Designing a helical minibinder for a bacterial FkbM family methyltransferase

The site on this bacterial FkbM family methyltransferase posed a problem of mixed chemistry. Aromatic and aliphatic side chains lay close to lysines and arginines, so a binder had to cover greasy surface while accommodating positive charge. Every structure and binding effect described here was a prediction model's estimate, presumably reasonable but never measured.

Target sequence: MNNFIVLGKIKNFILPKWVLSFFNKPHLKIHEWEYLKSRIERDHSILEYGSGHSTIHLSKKNHQIHSIEHNLSWFVKINNNIKKFNKAKVHYVPAKVVEEGLITKRISFDSYIEFPKTLNKKFNIVIIDGRERVKCAKAIINLLHEDHKVFIHDWNRKKYHEVLSDYRLVRSIGNLAELTLKFT

Starting binder sequence: DEDEDELEDIFFNNKKLLDLGVSPVNAYKNLYFELKKLVKRMIKEGKNPKLAKKIQELMGIVMKKIEELQQ

Computed backbone of the complex, before any changes:
């Protein structure tokens, strides 16, 4: 009988509870995070899609990091924790509502995907743990330093393996993939 | 599974539309059309018949919500 949930924060958008299962996303496990940290050197320039605990940790360790966040409330929280560190920046780049087809509305992450191109930097470490992970991985190819590693979390999702057209899998630790460009 | 991945993207997109200020009735309308497109393809391909049935039931619920909000 209580088979419905409120999706989002708007009282008037109510859907069956089974829909909720599609919003339970895996988090980086401790051994995945420890491995990721082990691959980062102090002088590395870091790009991150999807901010969180990693952003705060890397900022506290005085890493040069740019993190791209699409969620306003999460951006505010992360920014308050990291704004005092002069080598760290989190950027709020929301999705945009677009019209497509007859009367359909959808969201576009094009600005989010392309945002790192505005930074005029090359990166040693790219962490892809946000939205549009395949498109993000492909968009940053020309922003990679010669000495680089690209990480995609939630690698058990076969749709992310499309990146292997451009990247080689170095290794997988649990649900975390370490990748490099195929080409020298 | 590819159909489940697309369904997840549909739900996320519609949650984000609400978060970005799209009205509930317009979010339900968008959800309905995205589900219809997915189900049409799923039936044509003959995959995941149990999931297709669940999605069709959801479409009925969504249409009823649209009608309620337009009164």
């Amino acid at each position: 009988m209580n088979n419905f949930i409120v999706l989002g924060k708007i009282k008037n958008f109510i859907l069956p509870k089974w829909v909720l299962s599609f919003f339970n996303k895996p988090h980086l496990k401790i051994h995945e995070w420890e491995y990721l940290k082990s691959r980062i050197e102090r002088d590395h320039s870091i790009l991150e899609y999807g901010s969180g605990h990693s952003t705060i940790h890397l900022s506290k360790k005085n890493h040069q990091i740019h993190s791209i966040e699409h969620n306003l409330s999460w951006f505010v929280k992360i920014n308050n924790n990291i704004k005092k560190f002069n080598k760290a920046k989190v950027h709020y780049v929301p999705a945009k509502v677009v019209e497509e087809g007859l009367i359909t509305k959808r969201i576009s992450f094009d600005s989010y995907i392309e945002f790192p191109k505005t930074l005029n930097k090359k990166f040693n470490i790219v962490i892809i743990d946000g939205r549009e992970r395949v498109k993000c991985a492909k968009a940053i190819i020309n922003l990679l330093h010669e000495d680089h590693k690209v990480f995609i979390h939630d690698w058990n999702r076969k749709k992310y393996h499309e990146v292997l057209s451009d990247y080689r899998l170095v290794r997988s630790i649990g649900n975390l993939a370490e990748l490099t460009l195929k080409f020298t | 599974d590819e159909d489940e991945d697309e369904l997840e993207d549909i739900f996320f997109n519609n949650k984000k539309l609400l978060d970005l200020g799209v009205s509930p009735v317009n979010a339900y309308k968008n959800l309905y059309f995205e589900l219809k497109k997915l189900v049409k393809r799923m039936i044509k391909e003959g995959k995941n018949p149990k999931l297709a049935k669940k999605i069709q039931e959801l479409m009925g619920i969504v249409m009823k919500k649209i009608e309620e909000l337009q009164q």

The binder had 71 residues in three helices, with the first supplying most of the interface. At each step, a script made mutations in the template, meaning the best binder so far, and the variant was compared with it.

Step 1 combined Lys15 to Ile, Leu58 to Phe and Lys65 to Ile, and was predicted to be very damaging. Binder Lys15 had rested against target Leu7, Gly8 and Phe23, Leu58 against target Pro16 and Trp18, and Lys65 had grazed target Ile14. All three replacements were hydrophobic, yet the model could not place the variant reliably, leaving no contacts to explain why.

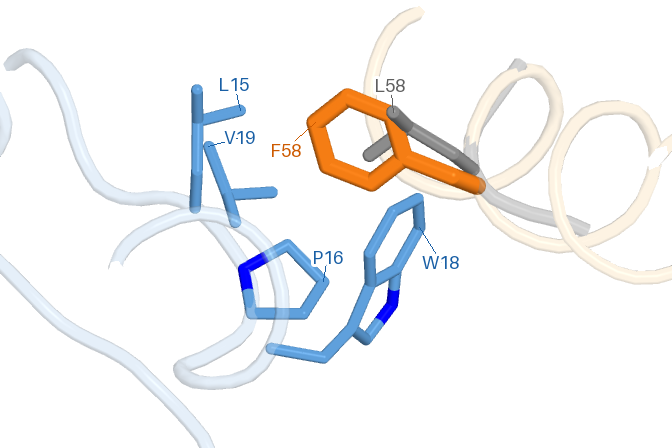
Leu58 to Phe near target Pro16 and Trp18, overlaid on the template's pose, with the old side chain gray, the new one orange and target residues blue. Each close-up shows one of several predicted models, with close polar atoms joined by dashes; the text counts only contacts that most of the models share.

Step 2 changed Phe12 to Ala, Lys64 to Arg and Lys65 to Ile. By the model, this variant was far less likely to bind. The binder's Phe12 ring had lain among target His70, Ile107, Phe109 and Arg131, while the two lysines in helix 3 had made little contact. No dependable pose emerged, and the loss could not be assigned to one mutation.

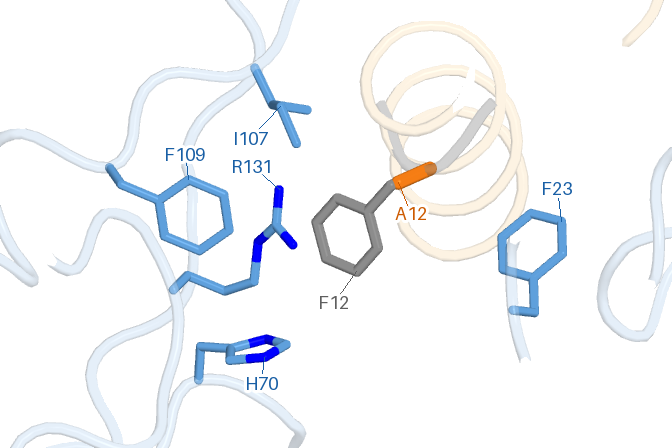
Phe12 to Ala, overlaid on the template's pose, with target His70, Ile107, Phe109 and Arg131.

Step 3, with Phe11 to Met, Lys16 to Arg and Lys65 to Glu, came out far behind in the prediction. Binder Phe11 had nestled among target Trp18, Val19, Phe22 and Phe23, and Lys16 had hydrogen-bonded to target His70. Flexible methionine may have filled that aromatic patch less well than a ring, but the variant's placement was too uncertain to tell.

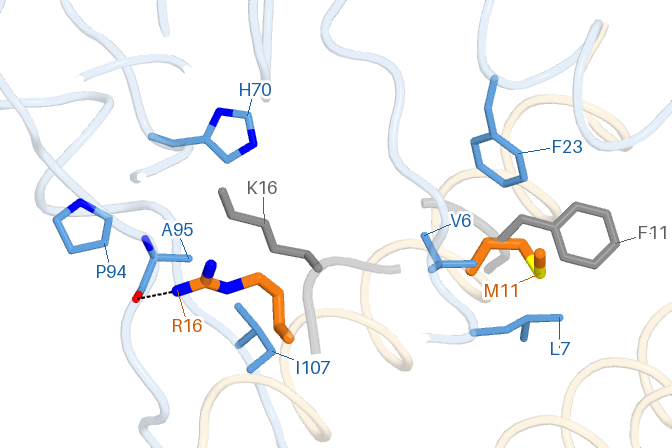
Phe11 to Met and Lys16 to Arg, with target Phe23, His70 and Ile107.

Step 4 introduced Asn14 to Leu, Lys16 to Thr and Phe33 to His, which together were predicted to be helpful. Binder Asn14 had lacked a steady partner, whereas leucine reached target Leu7 and Phe13. Thr16 gave up the hydrogen bonds to target His70 but stayed against Ile107, and His33 kept the contact with target Thr104. Extra hydrophobic burial and less positive charge beside a basic surface were both plausible reasons, though neither was isolated. This variant became the template.

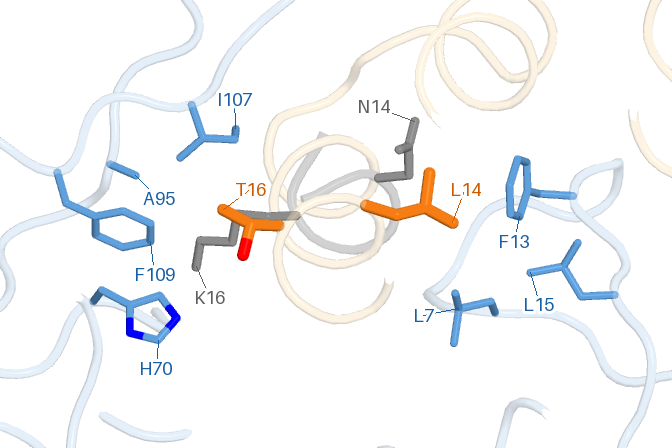
Lys16 to Thr and Asn14 to Leu, with target Leu7, Phe13, His70 and Ile107.

Step 5 made Leu18 to His, Tyr28 to Phe and Leu58 to Lys, and the modelled interaction became much weaker. Binder His18 gained a hydrogen bond to the backbone of target Phe13 but left target Leu7. Without its hydroxyl, binder residue 28 lost its hydrogen bonds to the backbone of target Asn12 and Ile14, and it also left Phe13. Lys58 kept target Trp18 but lost Pro16. The new bond probably could not repay these losses.

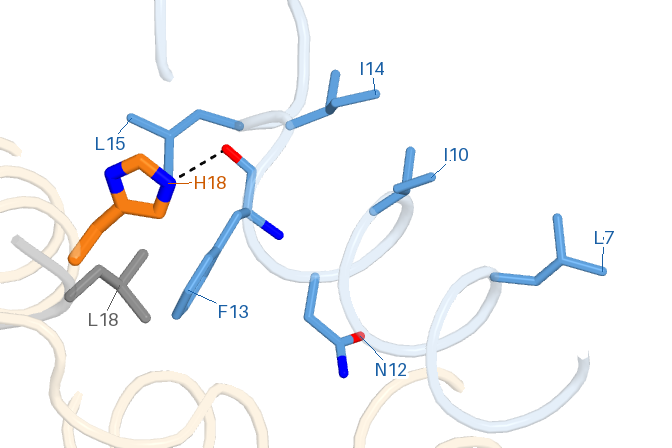
Leu18 to His, with target Leu7, Phe13 and Leu15.

In step 6, Glu2 to Asp, Leu20 to Tyr and Leu58 to Phe were predicted to be harmful. Binder residue 2 lost only a glancing contact with target Lys158. Tyr20 added hydrogen bonds to the backbone of target His70 and Ala95, and Phe58 spread onto target Phe13, Leu15 and Val19. However, the binder shifted, and its Asp5 lost a backbone hydrogen bond with target Arg157. The larger rings may have won their contacts at the expense of the overall fit.

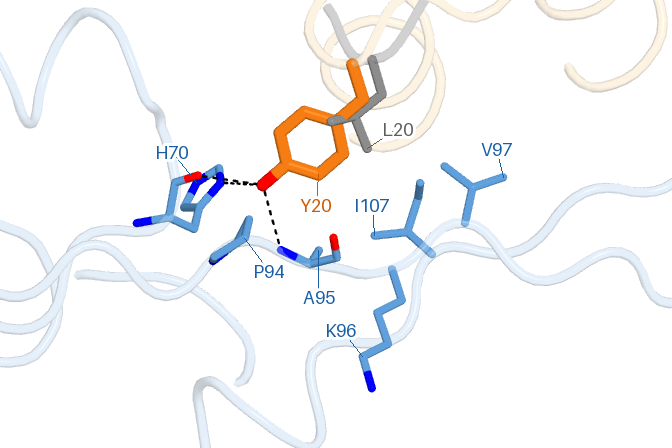
Leu20 to Tyr, with target His70, Pro94, Ala95 and Val97.

Step 7 tested Phe12 to Ala alone, and it came out ahead in the prediction. In this template the ring had leaned on target Phe23 and Arg131. Alanine only brushed Arg131, which now hydrogen-bonded to binder Thr16, suggesting that removing the ring made room for a polar contact. Step 2 had included the same mutation, but with two others and with lysine still at binder position 16. Ala12 was carried forward.

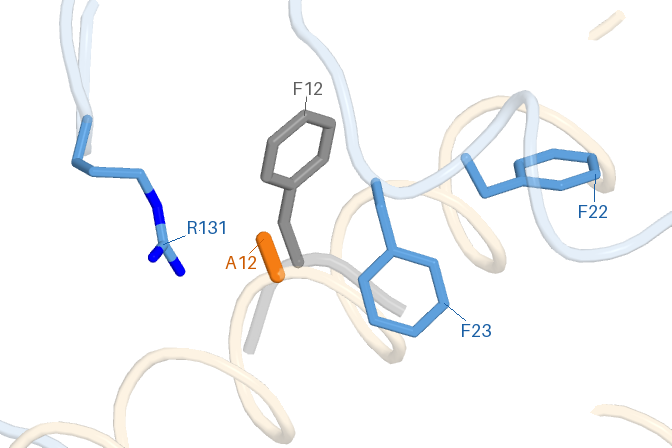
Phe12 to Ala, with target Phe22, Phe23 and Arg131.

Step 8 brought Asp5 to Glu, Glu8 to Trp and Leu17 to Lys, a set predicted to be severely damaging. Binder Asp5 had formed a salt bridge and a backbone hydrogen bond with target Arg157, and Leu17 had covered target Ile107. Removing binder Glu8 eliminated a like charge near target Asp154, but the model found no convincing arrangement. A lengthened acid or a charge on hydrophobic surface could have been responsible, as could the bulky tryptophan.

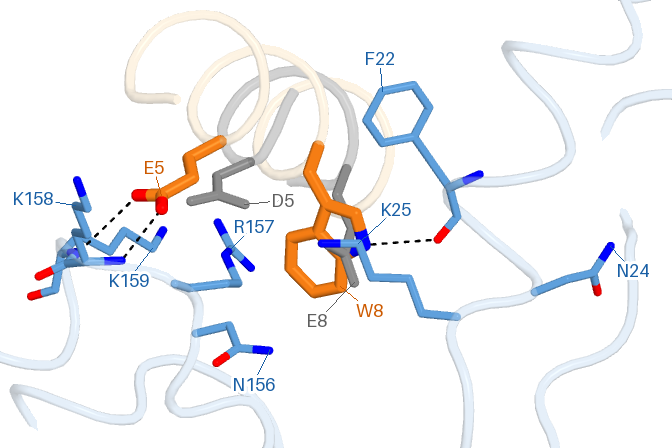
Glu8 to Trp and Asp5 to Glu, with target Phe22, Lys25, Arg157 and Lys159.

With Glu4 to Lys and Glu6 to Asp in step 9, the modelled interaction grew stronger. Binder Glu4 had only skimmed target Phe22, while lysine lay against it, as its long aliphatic stem allows. Binder residue 6, previously without a partner, came within marginal reach of target Arg157 and Lys159. Binder Glu8 also no longer sat close to target Asp154, and Leu17 and Val22 regained target Val97. Both mutations entered the template, their separate contributions unknown.

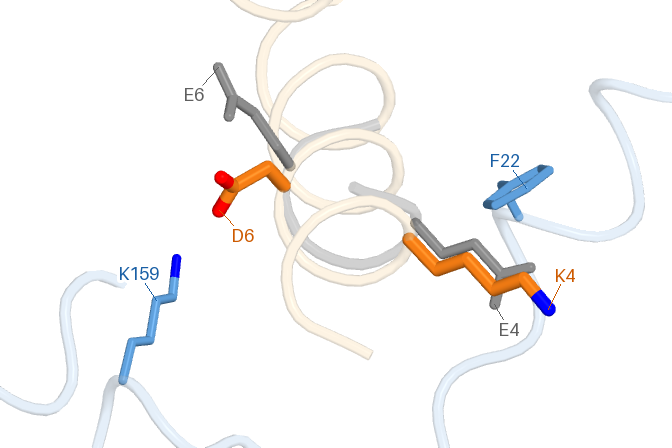
Glu4 to Lys and Glu6 to Asp, with target Phe22 and Lys159.

Step 10 changed Asp9 to Glu, Asn13 to Leu and Leu31 to Asp, leaving the binder much less likely to bind, by the model. Binder Asp9 had bridged to target Arg157 and Lys159, Asn13 had hydrogen-bonded to target Arg131, and Leu31 had met target Leu15. The variant had no trustworthy pose. Leucine's side chain cannot hydrogen-bond and aspartate is costly to bury, so those two replacements probably mismatched their partners.

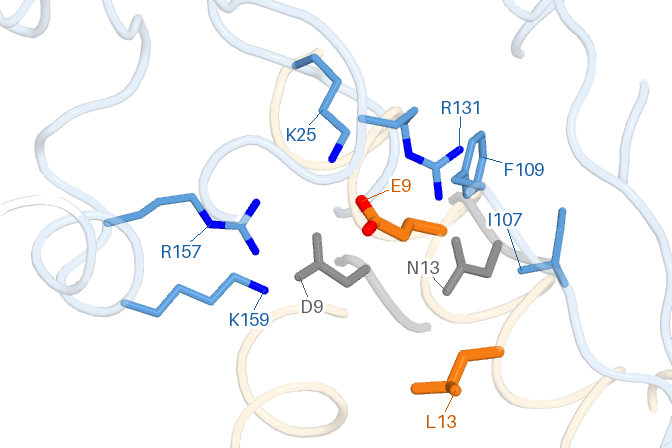
Asn13 to Leu and Asp9 to Glu, overlaid on the template's pose, with target Ile107, Arg131, Arg157 and Lys159.

Step 11 was the single mutation Asn26 to Lys in helix 2, and it was predicted to be harmful. Both side chains lay against target Lys105, but the new one brought a positive charge close to it. Repulsion was the likely cause, and binder Leu14 and Leu18 also slipped off target Phe13.

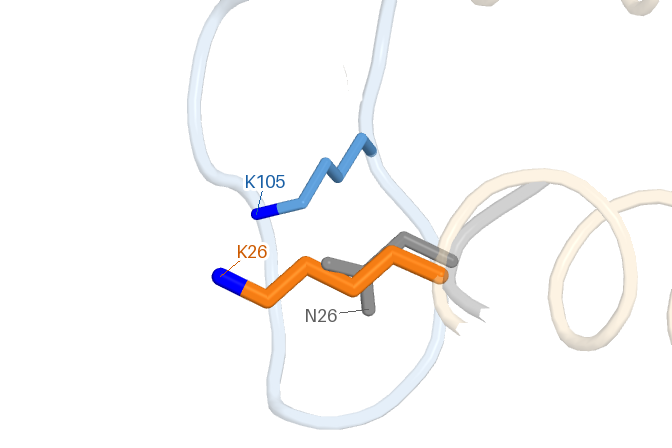
Asn26 to Lys, with target Lys105.

Step 12 combined Asp5 to Ser, Asp9 to Glu and Asn13 to Gln, and fell far behind in the prediction. The binder adopted a different pose, with Ser5 against target Arg131, Glu9 engaging target His70 and Arg131, and Gln13 against target Trp74. The salt bridges from these positions to target Arg157 and Lys159 were gone, suggesting that the original short side chains had helped hold helix 1 in register.

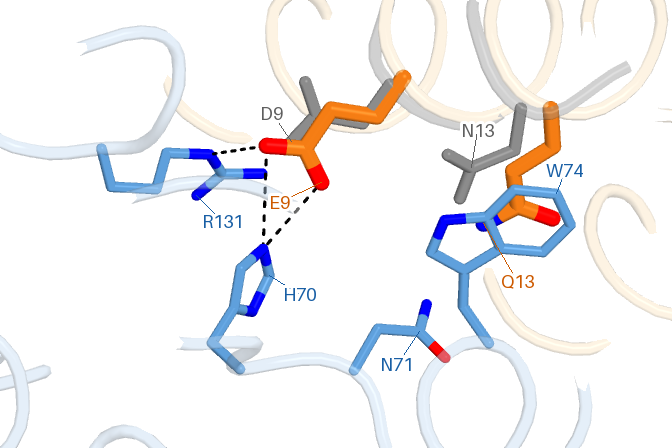
Asp9 to Glu and Asn13 to Gln, with the old binder overlaid on the new pose, near target His70, Trp74 and Arg131.

In step 13, Leu7 to Asn, Lys15 to Arg and Leu58 to His weakened the modelled interaction. Binder Asn7 kept only a trace of leucine's contact with target Phe22, and His58 held target Trp18 but not Pro16. Arg15 settled against target Phe23, but the pose shifted and binder Phe11 lost that ring. Swapping two leucines for polar residues probably loosened the hydrophobic fit.

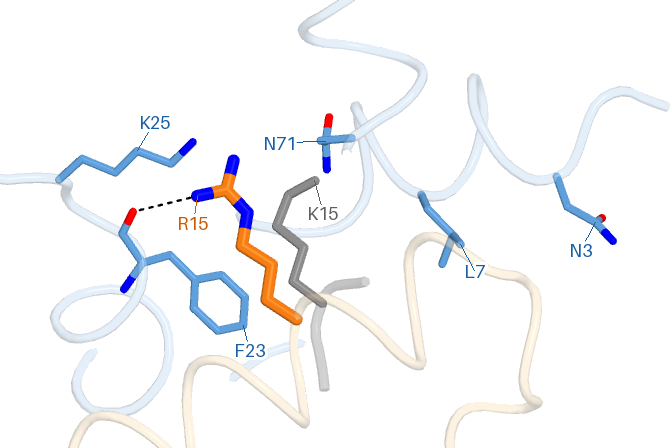
Lys15 to Arg, with target Leu7, Phe23 and Asn71.

Step 14 paired Glu8 to Gln with Leu20 to Tyr, and the variant was less likely to bind, by the model. Binder Gln8 lay against target Phe22 just as glutamate had. Tyr20 kept target Ala95 and Val97, added Pro94 and Ile107, and again hydrogen-bonded to the target backbone. These contacts did not explain the decline, although the binder had lost a negative charge near a basic region.

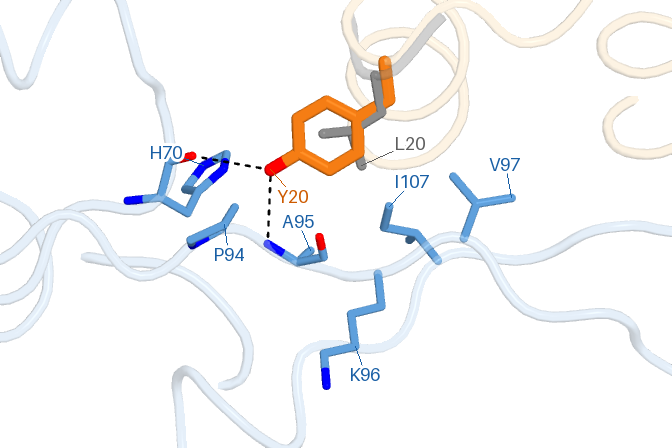
Leu20 to Tyr, with target His70, Pro94, Ala95, Val97 and Ile107.

Step 15, Phe11 to Glu with Leu20 to Glu, was predicted to be highly damaging. Binder Phe11 had covered target Val19, Phe22 and Phe23, and Leu20 had covered target Ala95 and Val97. The model could no longer settle on a pose, presumably because carboxylates would shed water on these nonpolar patches without gaining a partner.

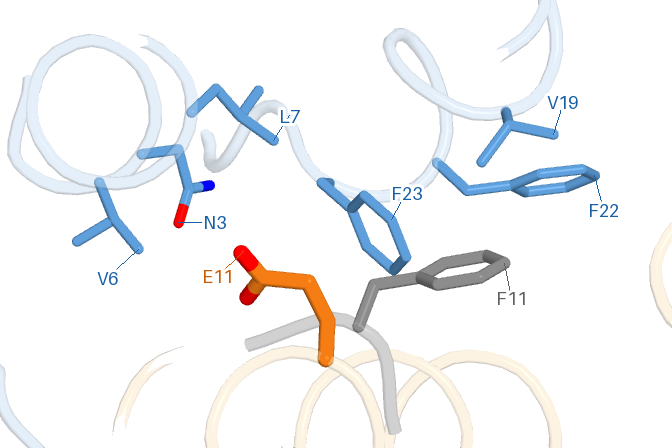
Phe11 to Glu, with target Val19, Phe22 and Phe23.

Step 16 made Lys65 to Arg, which was predicted to be harmless but brought no clear gain. The binder's lysine had only grazed target Ile14, and arginine hydrogen-bonded to the backbone of target Asn12. A bond at the interface's edge, competing with water, may have been worth little. The template kept lysine.

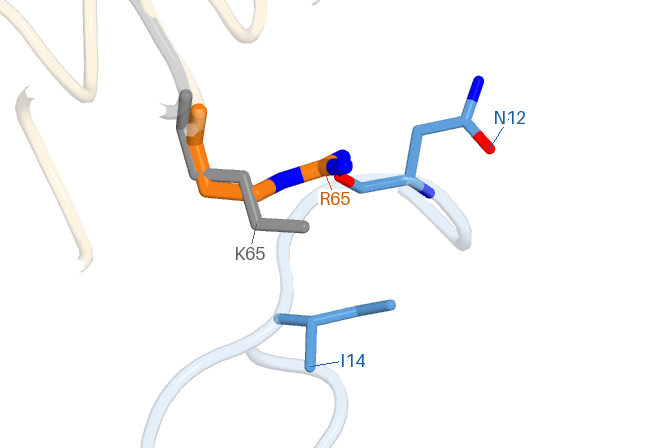
Lys65 to Arg, with target Asn12 and Ile14.

In step 17, Lys54 to Phe alone came out far behind in the prediction. The binder's lysine had lain against target Trp18, and the variant could not be positioned with any certainty. Lysine can offer an indole both a flexible hydrocarbon stem and a cation, and a rigid ring may have been a poor substitute.

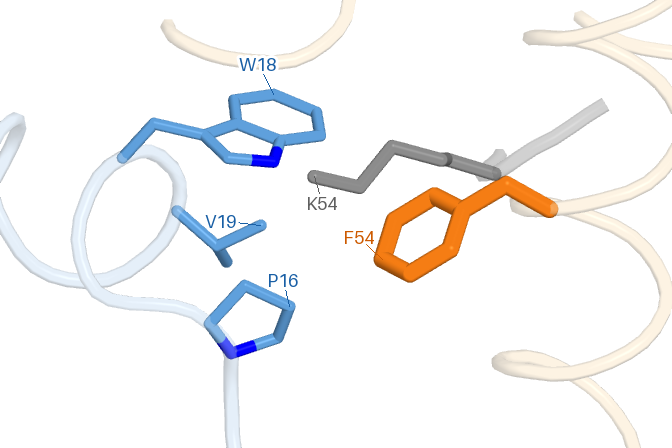
Lys54 to Phe, with target Pro16, Trp18 and Val19.

Step 18 introduced Asp6 to Ser, Leu20 to Gln and Pro24 to Met, and the modelled interaction weakened sharply. Binder Ser6 lost the faint contact with target Arg157 and Lys159, and Gln20 kept target Val97 but lost Ala95. Met24 reached target Ile10, Asn12 and Phe13, where proline had scarcely met Phe13. That gain apparently could not offset the loss of an acid, a leucine or the proline's rigidity early in helix 2.

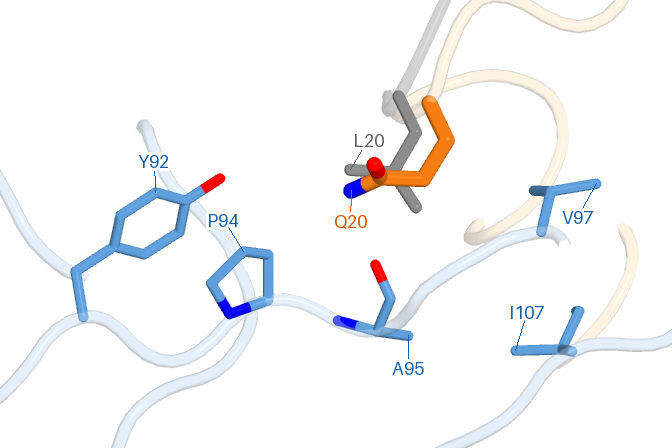
Leu20 to Gln, with target Pro94, Ala95, Val97 and Ile107.

The best design overall was the template from step 9, carrying Glu4 to Lys, Glu6 to Asp, Phe12 to Ala, Asn14 to Leu, Lys16 to Thr and Phe33 to His. It came out far ahead of the start in the prediction, with a confidently modelled interface.

Final binder sequence: DEDKDDLEDIFANLKTLLDLGVSPVNAYKNLYHELKKLVKRMIKEGKNPKLAKKIQELMGIVMKKIEELQQ

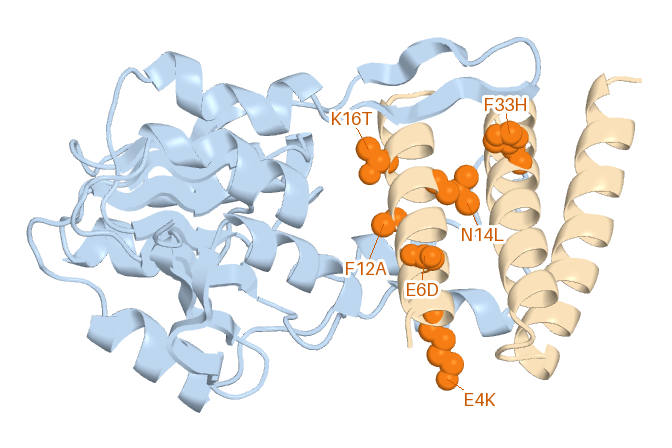
The final complex, with the target pale blue, the binder pale orange and side chains that differ from the start as orange spheres.

The predictions favored a binder that matched each patch of this target separately, though much of the evidence came from grouped mutations. On the basic side, they favored short acids, binder Asp5 and Asp9, facing target Arg157 and Lys159. Near target Arg131, they favored small polar Asn13 and Thr16, with a compact Ala12 beside them.

On the nonpolar side, the preferred binder residues were Leu7 and Phe11 at the target's Phe22 and Phe23 patch, Leu14 and Leu18 at target Phe13, Leu31 at target Leu15, and Leu17 and Leu20 around target Val97. Binder Tyr28 supplied a hydroxyl to the target backbone, while Lys54 and Leu58 flanked target Trp18. The predictions argued against charged or polar replacements on hydrophobic patches, a positive charge beside target Lys105, and aromatic rings at binder positions 20, 54 and 58, even where a larger side chain added contacts.